Interviewer: The target is a ChrR-like cupin domain-containing protein from bacteria, possibly one domain of a longer chain, and the binder is a nanobody. Residues are numbered sequentially along each chain.
Target sequence: MAREPQGGTVMTEISINSADLPWERAENYPDGTMRKTLRKDSSGNPLTMLLKLPPGFAMDEHSHVVTEHHYLLEGEYEVKGEIFRAGQYHLISQHTDHGPFRSANGALLLVIWES
Starting nanobody: QVQLVESGGGLVQPGGSLRLSCAASGSTSRDYIRGWYRQAPGKQRELVAHITYEGRTHYADSVKGRFTISRDNAKNTVYLQMNSLKPEDTAVYYCNERRGGGGPGGIIWKDGDDSWGQGTQVTVSS

Computed backbone of the complex, before any changes:
Amino acid sequence: MAREPQGGTVMTEISINSADLPWERAENYPDGTMRKTLRKDSSGNPLTMLLKLPPGFAMDEHSHVVTEHHYLLEGEYEVKGEIFRAGQYHLISQHTDHGPFRSANGALLLVIWES
Amino acid sequence: QVQLVESGGGLVQPGGSLRLSCAASGSTSRDYIRGWYRQAPGKQRELVAHITYEGRTHYADSVKGRFTISRDNAKNTVYLQMNSLKPEDTAVYYCNERRGGGGPGGIIWKDGDDSWGQGTQVTVSS
């Protein structure tokens, strides 16, 4: 039996109804942006969250140090003149610029980062 | 405004090693990405490696397995250990810091302010 070096945790089921979680200020995002964290890494950083964009949301072009997945659950947002509505999925590879983002009426996204 | 001072460059034979250091002063922020870029004559500056305050690293494909970036947050210093050096690694190496890299997903603003060191020459020749 081959053993791998111990470097991670044993994966278990995570089952959370987001309705049971309070909204929190989304640090590092424009004012009024709220989040609910569903999954964290071993250092406590979010890996999966709901992100609630307020009406009038605007976020400048940026990238991330990890690959990001977006799924638009409600509302809409605009990027470079193209409007996206509920059902839209985006995968943004690490260090890939995306945005700028606008959401006139707000939106709700599921956001997942690969670790 | 952060000030970055590089050291550790020099002349080395192919297959050799060098360790670069980048000491930062004037900044106490934990919200940083600090790393190394290089520029060979007549070429565009390219990313070599970077590290966040939390220790998350990223390497250019051309240096993976040969270079290791690390940090000592107590000394506000970032290091680049360069092993198995090749002539194509010859360049001026610049330390860079920008705000970001912390929090969920490690945000990096495209138009955010950067701080750059003065550069240190690395020359790999037989």
């Amino acid at each position: 039996m081959a053993r791998e070096p111990q470097g991670g945790t044993v994966m278990t089921e995570i089952s959370i109804n987001s309705a049971d979680l309070p909204w929190e200020r989304a640090e590092n995002y424009p004012d009024g942006t709220m989040r609910k964290t569903l999954r964290k890494d071993s250092s406590g950083n979010p890996l999966t969250m709901l992100l609630k964009l307020p009406p009038g949301f605007a976020m400048d072009e940026h990238s991330h140090v990890v690959t990001e997945h977006h799924y638009l659950l409600e509302g809409e947002y605009e990027v470079k003149g193209e409007i996206f509505r509920a059902g839209q999925y985006h995968l943004i590879s690490q260090h890939t610029d995306h945005g700028p983002f606008r959401s006139a009426n707000g939106a709700l996204l599921l956001v997942i980062w690969e670790s | 405004q952060v000030q970055l001072v590089e050291s550790g460059g020099g002349l080395v034979q192919p297959g050799g090693s060098l360790r670069l250091s980048c000491a930062a002063s004037g900044s106490t922020s934990r919200d940083y990405i600090r790393g190394w870029y290089r520029q060979a004559p007549g070429k565009q500056r390219e990313l070599v490696a970077h590290i966040t305050y939390e220790g998350r690293t990223h390497y250019a494909d051309s240096v993976k397995g040969r270079f290791t970036i690390s940090r000592d947050n107590a000394k506000n210093t970032v290091y680049l250990q360069m092993n198995s050096l090749k002539p194509e690694d010859t360049a001026v190496y610049y330390c860079n810091e920008r705000r970001g890299g912390g929090g969920p997903g490690g945000i990096i603003w495209k138009d955010g302010d950067d701080s750059w060191g003065q550069g240190t020459q690395v020359t790999v020749s037989s």
How does the starting design sit?

Designer: Everything here, structures and outcomes alike, is estimated by computation from predicted interfaces; none of it has been measured. In the model, the binder's third loop, CDR3, does most of the work. Its backbone hydrogen-bonds with the backbone of the target's Glu61, Ser63 and Val65, through binder residues Lys110, Ile108, and both Gly105 and Gly106. Between those anchors, Ile107 lies against the target's Asn28, Tyr29, His62 and His64, while Trp109 covers Met59, Asp60 and His62. Lys110 also forms a salt bridge with Glu61, and Pro104 rests on Pro46 and Trp113. From CDR2, His50 and His58 meet the target's His95, and Arg56 lies on Val66.

Interviewer: Take Gly106→Pro first. What does the glycine do?

Designer: Gly106, in the middle of CDR3, shares a backbone hydrogen bond with the target's Val65. The swap is predicted to be harmful, so the starting design remains the current lead. The model gives no trustworthy placement for the proline, so the contacts can't settle why. A likely factor is that proline is rigid and has less capacity for backbone hydrogen bonding.

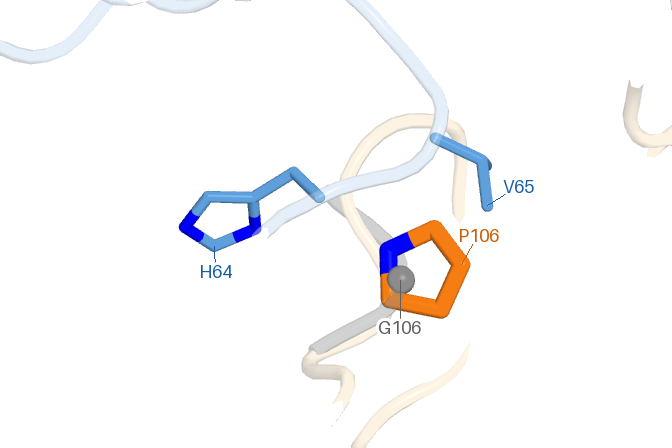
Close-up of Gly106→Pro, old side chain gray and new one orange, with the target's His64 and Val65 in blue. Throughout, dashed lines are the polar contacts of just the one model drawn; the description keeps to bonds found in a majority of the models.

Interviewer: Two positions along, there is Ile108→Asn.

Designer: Ile108 pairs through its backbone with the target's Ser63, and its side chain lies on Val65. The mutant is predicted to be tolerated, ranking about level with the current lead, which stays in place. Asparagine's position isn't modelled reliably, so its contacts can't be read. Perhaps the greasy side chain matters little here.

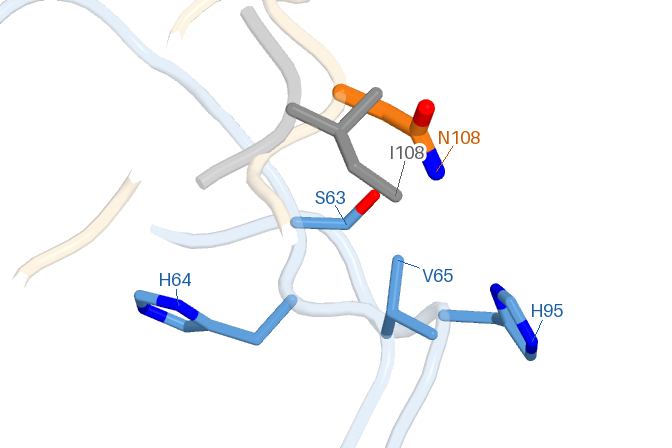
Close-up of Ile108→Asn, with the target's Ser63, His64, Val65 and His95 drawn.

Interviewer: What if that same swap is joined by one at the start of the loop, Pro104→Ile/Ile108→Asn?

Designer: Pro104 covers the target's Pro46 and Trp113; Ile108 has the Ser63 and Val65 contacts just described. This double mutant ranks lower than the current lead and is set aside. Neither new residue is placed with confidence. Since Ile108→Asn is predicted to be harmless alone, suspicion falls on the isoleucine at 104, or on the combination, but the contacts don't show a cause.

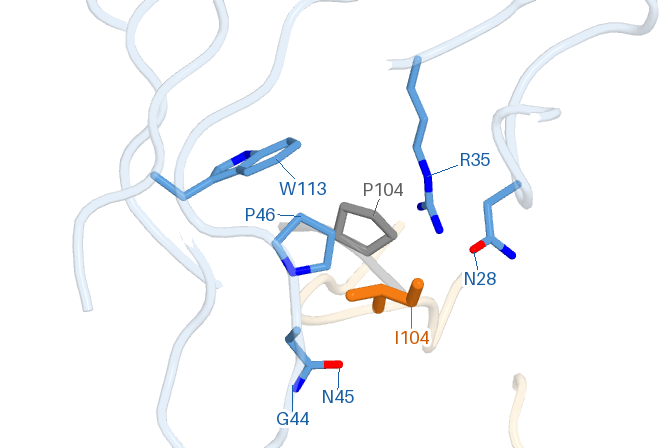
Close-up of Pro104→Ile laid onto the earlier design's pose, with target residues including Pro46 and Trp113 drawn.

Interviewer: Next door is Gly103→Thr.

Designer: Gly103 only grazes the target's Asn28. The swap is predicted to be harmless, with no real gain, and the lead is kept. Threonine does settle against the target's Asn28 and Tyr29, and the binder's Gly102 and Glu54 gain backbone hydrogen bonds to Asn28 and Asn45. Against that, Gly105 loses its backbone bond to His64 and Ile107 lets go of Tyr29. The gains and losses may simply cancel.

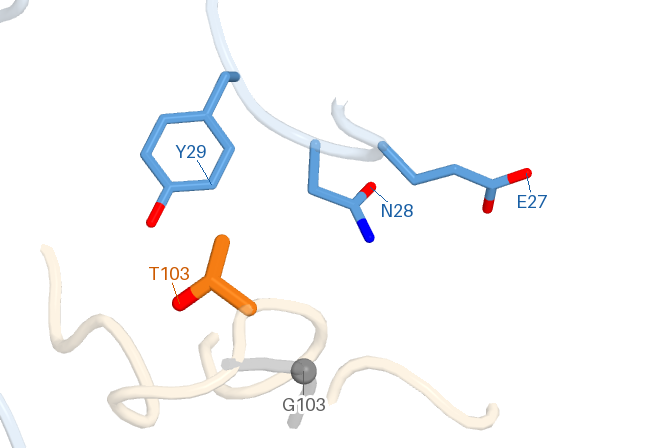
Close-up of Gly103→Thr, with the target's Glu27, Asn28 and Tyr29 drawn.

Interviewer: Ile107→Val removes just one carbon.

Designer: That isoleucine touches four target residues: Asn28, Tyr29, His62 and His64. With valine, the modelled interaction gets weaker, and the current lead stands. The valine has no dependable pose, but a smaller side chain probably fills this spot less well.

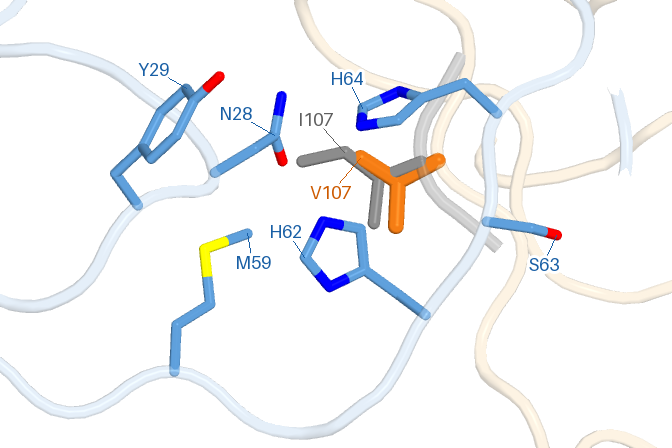
Close-up of Ile107→Val, with target residues including Asn28, Tyr29, His62 and His64 drawn.

Interviewer: And Gly105→Arg, which puts a long, charged side chain where there was none?

Designer: Gly105 makes backbone hydrogen bonds to the target's His64 and Val65. The arginine is computed to be unfavorable, so it isn't carried forward. Its placement is uncertain too. The plausible reading is size: a large side chain is hard to fit where the backbone runs so close to the target.

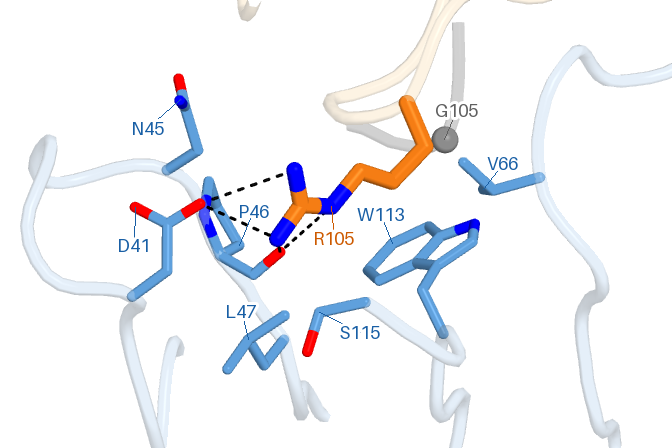
Close-up of Gly105→Arg, with target residues including Asn45, Pro46, Val66 and Trp113 drawn.

Interviewer: Now a pair from two loops, His58→Tyr/Pro104→Gly.

Designer: His58, in CDR2, lies on the target's His95, and Pro104 on Pro46 and Trp113. Together the swaps are predicted to be strongly advantageous, and this mutant becomes the current lead. Tyr58 now covers Gln94 as well as His95. Gly104 has only slight contact with Pro46 and Trp113, yet neighboring Gly103 gains backbone hydrogen bonds to Asn28 and Tyr29, and Glu54 gains one to Asn45. Gly105 loses its bond to His64. A larger aromatic ring and a more flexible loop could both help, but the pair can't be split into shares.

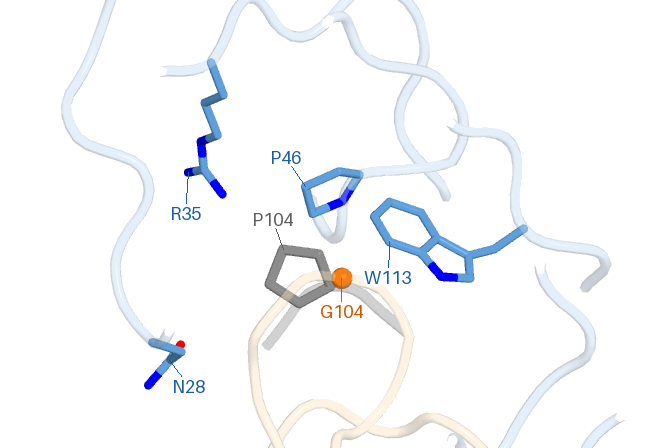
Close-up of Pro104→Gly, with the target's Asn28, Arg35, Pro46 and Trp113 drawn.

Interviewer: On that new background, Arg56→Asn. What is the arginine doing?

Designer: From CDR2, its side chain hydrogen-bonds to the backbone of the target's Pro46 and lies along Val65 and Val66. Asparagine here is predicted to be damaging, and the lead doesn't change. The new residue just brushes Asn45. Elsewhere, His50 loses its hydrogen bond to His95, and Gly103 its backbone bond to Asn28. Asparagine is shorter, so it probably can't reach what arginine reached.

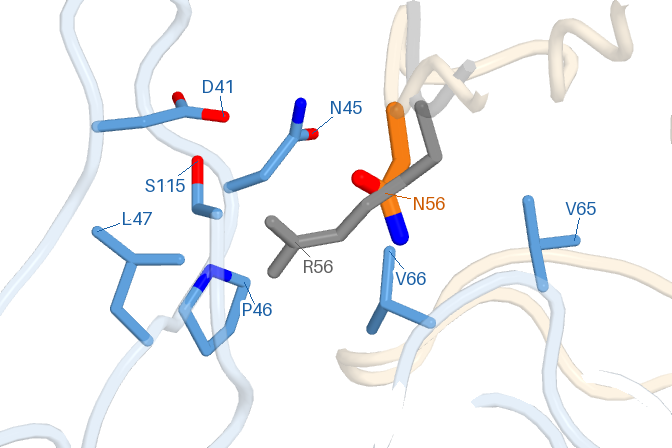
Close-up of Arg56→Asn, with target residues including Asn45, Pro46, Val65 and Val66 drawn.

Interviewer: Gly104→Asp brings a negative charge to the recently changed position.

Designer: The glycine touches Pro46 and Trp113 only lightly. The aspartate mutant ranks lower, so Gly104 stays. That comes despite visible new contacts: Asp104 forms a salt bridge with the target's Arg35 and lies on Tyr29 and Met49. But Gly103 loses its backbone hydrogen bonds to Asn28 and Tyr29, which may outweigh the new charge pair.

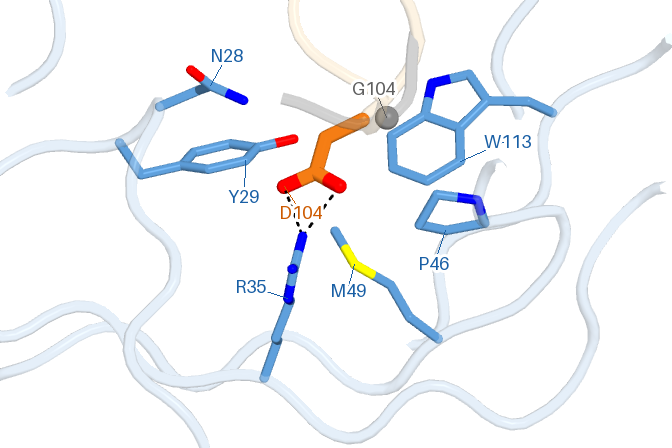
Close-up of Gly104→Asp, with target residues including Tyr29, Arg35, Met49 and Trp113 drawn.

Interviewer: Tyr58→Arg revisits the other half of that pair.

Designer: Tyr58 covers the target's Gln94 and His95. Replacing it with arginine makes the modelled interaction much weaker, and the tyrosine is retained. The arginine can't be placed reliably. Losing an aromatic ring beside His95 is a reasonable suspect.

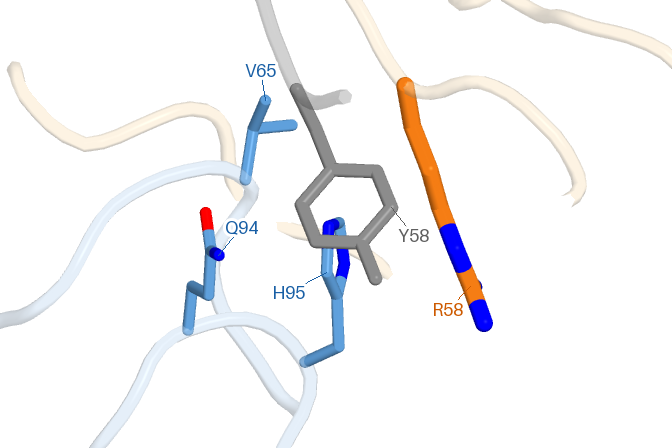
Close-up of Tyr58→Arg, with the target's Val65, Gln94 and His95 drawn.

Interviewer: Its neighbor gives Thr57→Val.

Designer: Thr57 sits at the fringe in CDR2, with faint contact to the target's Val65 and Val66. The swap is computed to be neutral, so nothing is adopted. Valine keeps a faint contact with Val65 alone. The two side chains are similar in size, and neither does much here.

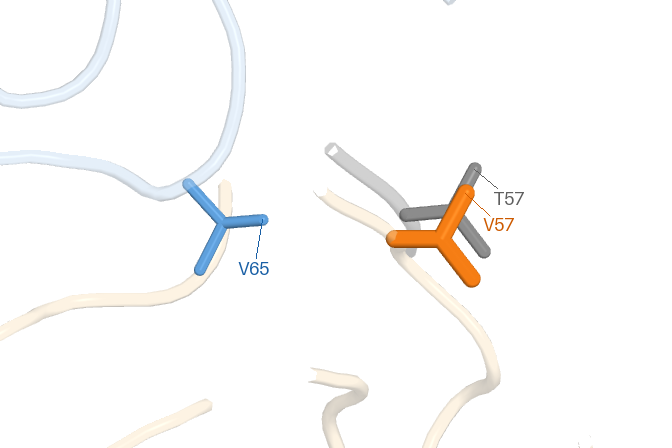
Close-up of Thr57→Val, with the target's Val65 drawn.

Interviewer: Another double: Gly104→Pro/Lys110→Thr.

Designer: Gly104 has its light contacts with Pro46 and Trp113, while Lys110, at the far end of the loop, holds Glu61 by backbone pairing and a salt bridge. The double mutant is predicted to be severely harmful and goes no further. Pro104 gains contact with Pro46, Met49 and Trp113. Thr110 keeps the backbone pairing and adds a side-chain hydrogen bond to Glu61's backbone, but it has no charge to offer Glu61. That loss may contribute, though the two swaps can't be separated.

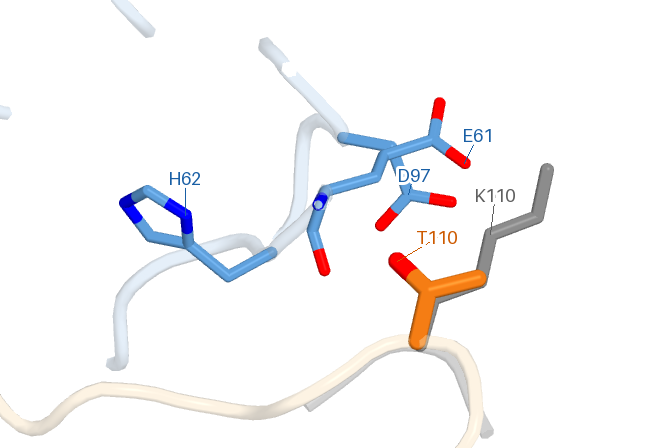
Close-up of Lys110→Thr, with the target's Glu61, His62 and Asp97 drawn.

Interviewer: Then Ile107→Gln/Trp109→Asn, two polar side chains for two greasy ones.

Designer: Ile107 now rests on the target's Asn28, Met59 and His62, and Trp109 on Met59, Asp60 and His62. This mutant falls far below the current lead, which holds. Neither new side chain has a confident position. Exchanging two large hydrophobic groups for polar ones probably gives up much of the packing around Met59, but each swap's share is unknown.

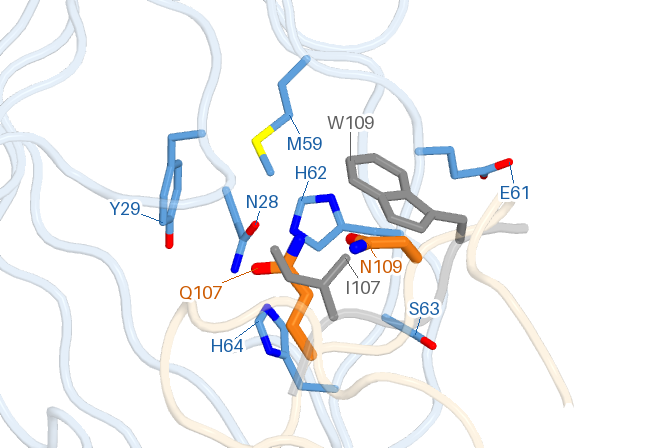
Close-up of Ile107→Gln/Trp109→Asn, with target residues including Asn28, Met59 and His62 drawn.

Interviewer: Back to the middle of the loop with Gly106→Phe.

Designer: Gly106 still has its backbone hydrogen bond with the target's Val65. Phenylalanine is predicted to be helpful, and the mutant takes over as the current lead. The pairing with Val65 is lost, but the ring lies on Asn45 and Val65, and the residue's backbone now bonds to His64. The binder's Leu47 also reaches Val65, and Arg56 forms a salt bridge with Glu27, while His50 gives up His95. The added aromatic surface likely pays for the lost pairing.

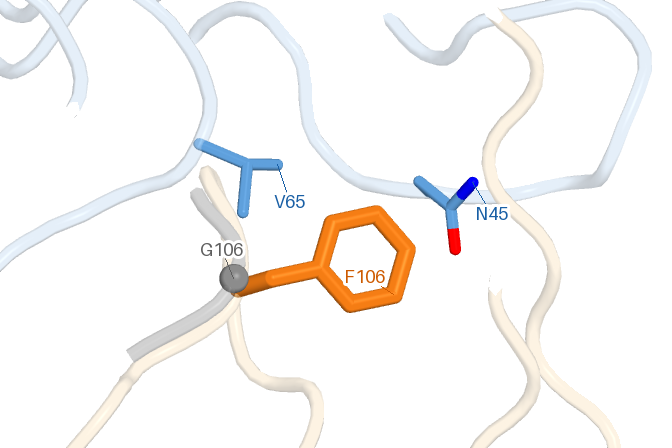
Close-up of Gly106→Phe, with the target's Asn45 and Val65 drawn.

Interviewer: Gly101→Asn is nearer the start of CDR3.

Designer: Gly101 has marginal contact with the target's Asn28. The asparagine mutant ranks higher and becomes the current lead. Asn101 lies more fully against Asn28, and Gly104 gains a backbone hydrogen bond to Tyr29. Arg56 trades its salt bridge with Glu27 for a hydrogen bond and packing on Asn45. A polar side chain facing a polar one seems a sensible match.

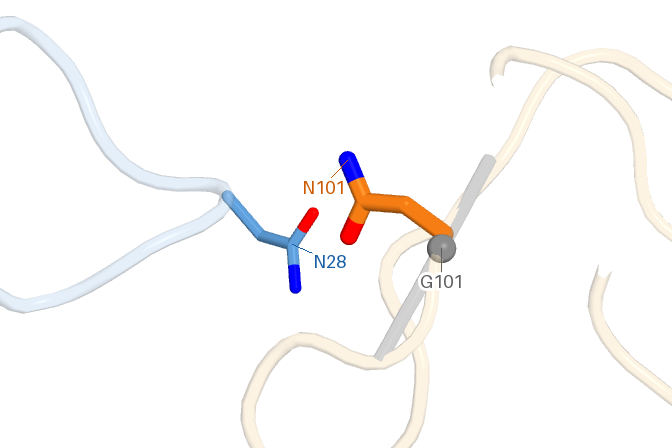
Close-up of Gly101→Asn, with the target's Asn28 drawn.

Interviewer: Gly104→Glu tries the longer acid at 104.

Designer: By now Gly104 makes backbone hydrogen bonds to the target's Tyr29, His64 and Trp113. Glutamate is computed to be highly unfavorable, and the glycine stays. Glu104 has a salt bridge with Arg35, a hydrogen bond to Asn28, and packing on Tyr29, Met49 and Trp113. Of the three backbone bonds, though, only the one to His64 survives, and Phe106 loses its own. As with aspartate, the charge pair doesn't seem to make up for the disturbed backbone.

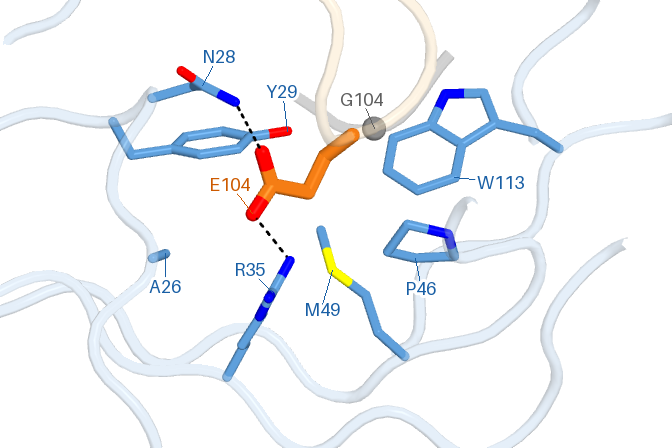
Close-up of Gly104→Glu, with target residues including Asn28, Tyr29, Arg35 and Trp113 drawn.

Interviewer: Ile108→Trp goes large where asparagine was tried earlier.

Designer: In this lead, Ile108's listed contact is its backbone pairing with the target's Ser63. Tryptophan is predicted to be very damaging, so isoleucine is kept. The model doesn't place the new ring reliably. Sheer bulk is the likeliest problem, which fits with the smaller asparagine being tolerated in the starting design.

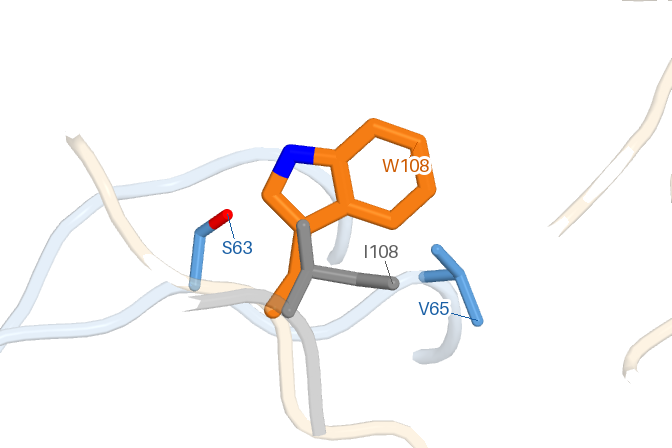
Close-up of Ile108→Trp, with the target's Ser63 and Val65 drawn.

Interviewer: And Gly105→Ser, a far smaller addition than arginine?

Designer: Gly105 pairs backbone to backbone with the target's Val65. Even serine makes the predicted interaction much weaker, and the lead is unchanged. Ser105 touches Tyr29 and bonds through its backbone to His64, but the Val65 pairing disappears, as do Gly104's backbone bonds to Tyr29 and His64. Any side chain at 105 may be enough to upset this stretch.

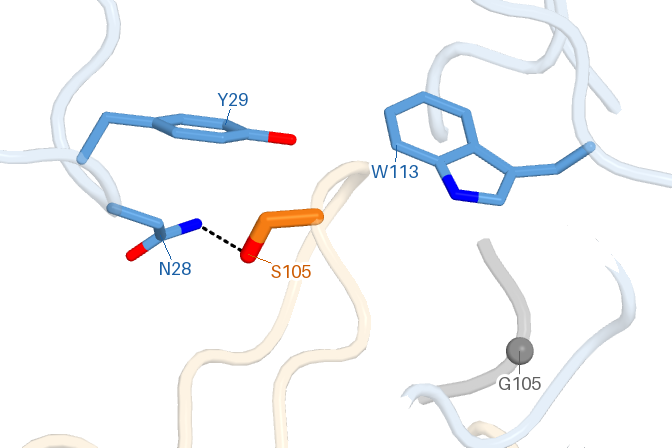
Close-up of Gly105→Ser, the old binder laid onto the new pose, with the target's Asn28, Tyr29 and Trp113 drawn.

Interviewer: Which design is the overall best, then?

Designer: It is the one carrying His58→Tyr, Gly101→Asn, Pro104→Gly and Gly106→Phe, and it is predicted to be far better than the start.
Final nanobody: QVQLVESGGGLVQPGGSLRLSCAASGSTSRDYIRGWYRQAPGKQRELVAHITYEGRTYYADSVKGRFTISRDNAKNTVYLQMNSLKPEDTAVYYCNERRGNGGGGFIIWKDGDDSWGQGTQVTVSS

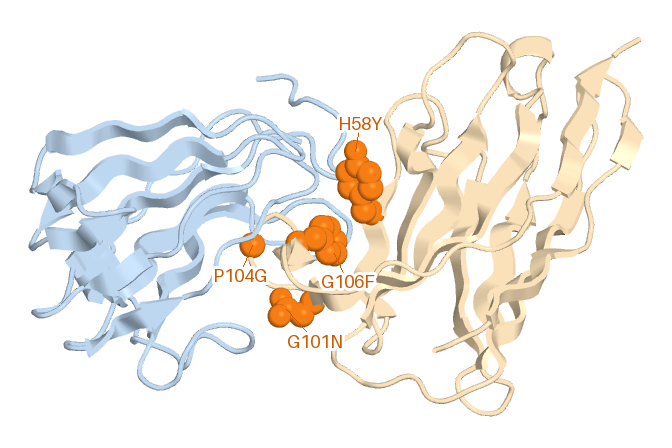
The whole final complex, target pale blue and binder pale orange, with the side chains that differ from the start as orange spheres.

Interviewer: What does this target want from a binder?

Designer: The predictions favor a CDR3 whose backbone pairs closely with the target's Glu61, Ser63 and Val65. Position 105 should stay glycine, since both arginine and serine are predicted to hurt. Position 104 also favors glycine: either acid ranks lower despite reaching Arg35. Proline looks worse there too, but it was only ever changed alongside another residue.

Around that backbone, the target wants well-sized hydrophobic groups. Isoleucine at 107 is preferred to valine, and it and Trp109 together are preferred to a polar pair around Met59 and His62. Position 106 rewards phenylalanine against Asn45 and Val65, but not proline. At 108, isoleucine is a safe choice and tryptophan is to be avoided; asparagine looked neutral in the starting design.

At the edges, asparagine at 101 suits Asn28. Arginine at 56 is preferred to asparagine, and tyrosine at 58 clearly to arginine, though its advantage over histidine was seen only together with the change at 104. Lysine at 110 suits the negative Glu61, but its value was never isolated. Positions 57 and 103 appear permissive to the one swap tried at each. The broad caution is that a new salt bridge or extra contact isn't expected to help if it costs the loop its backbone bonds.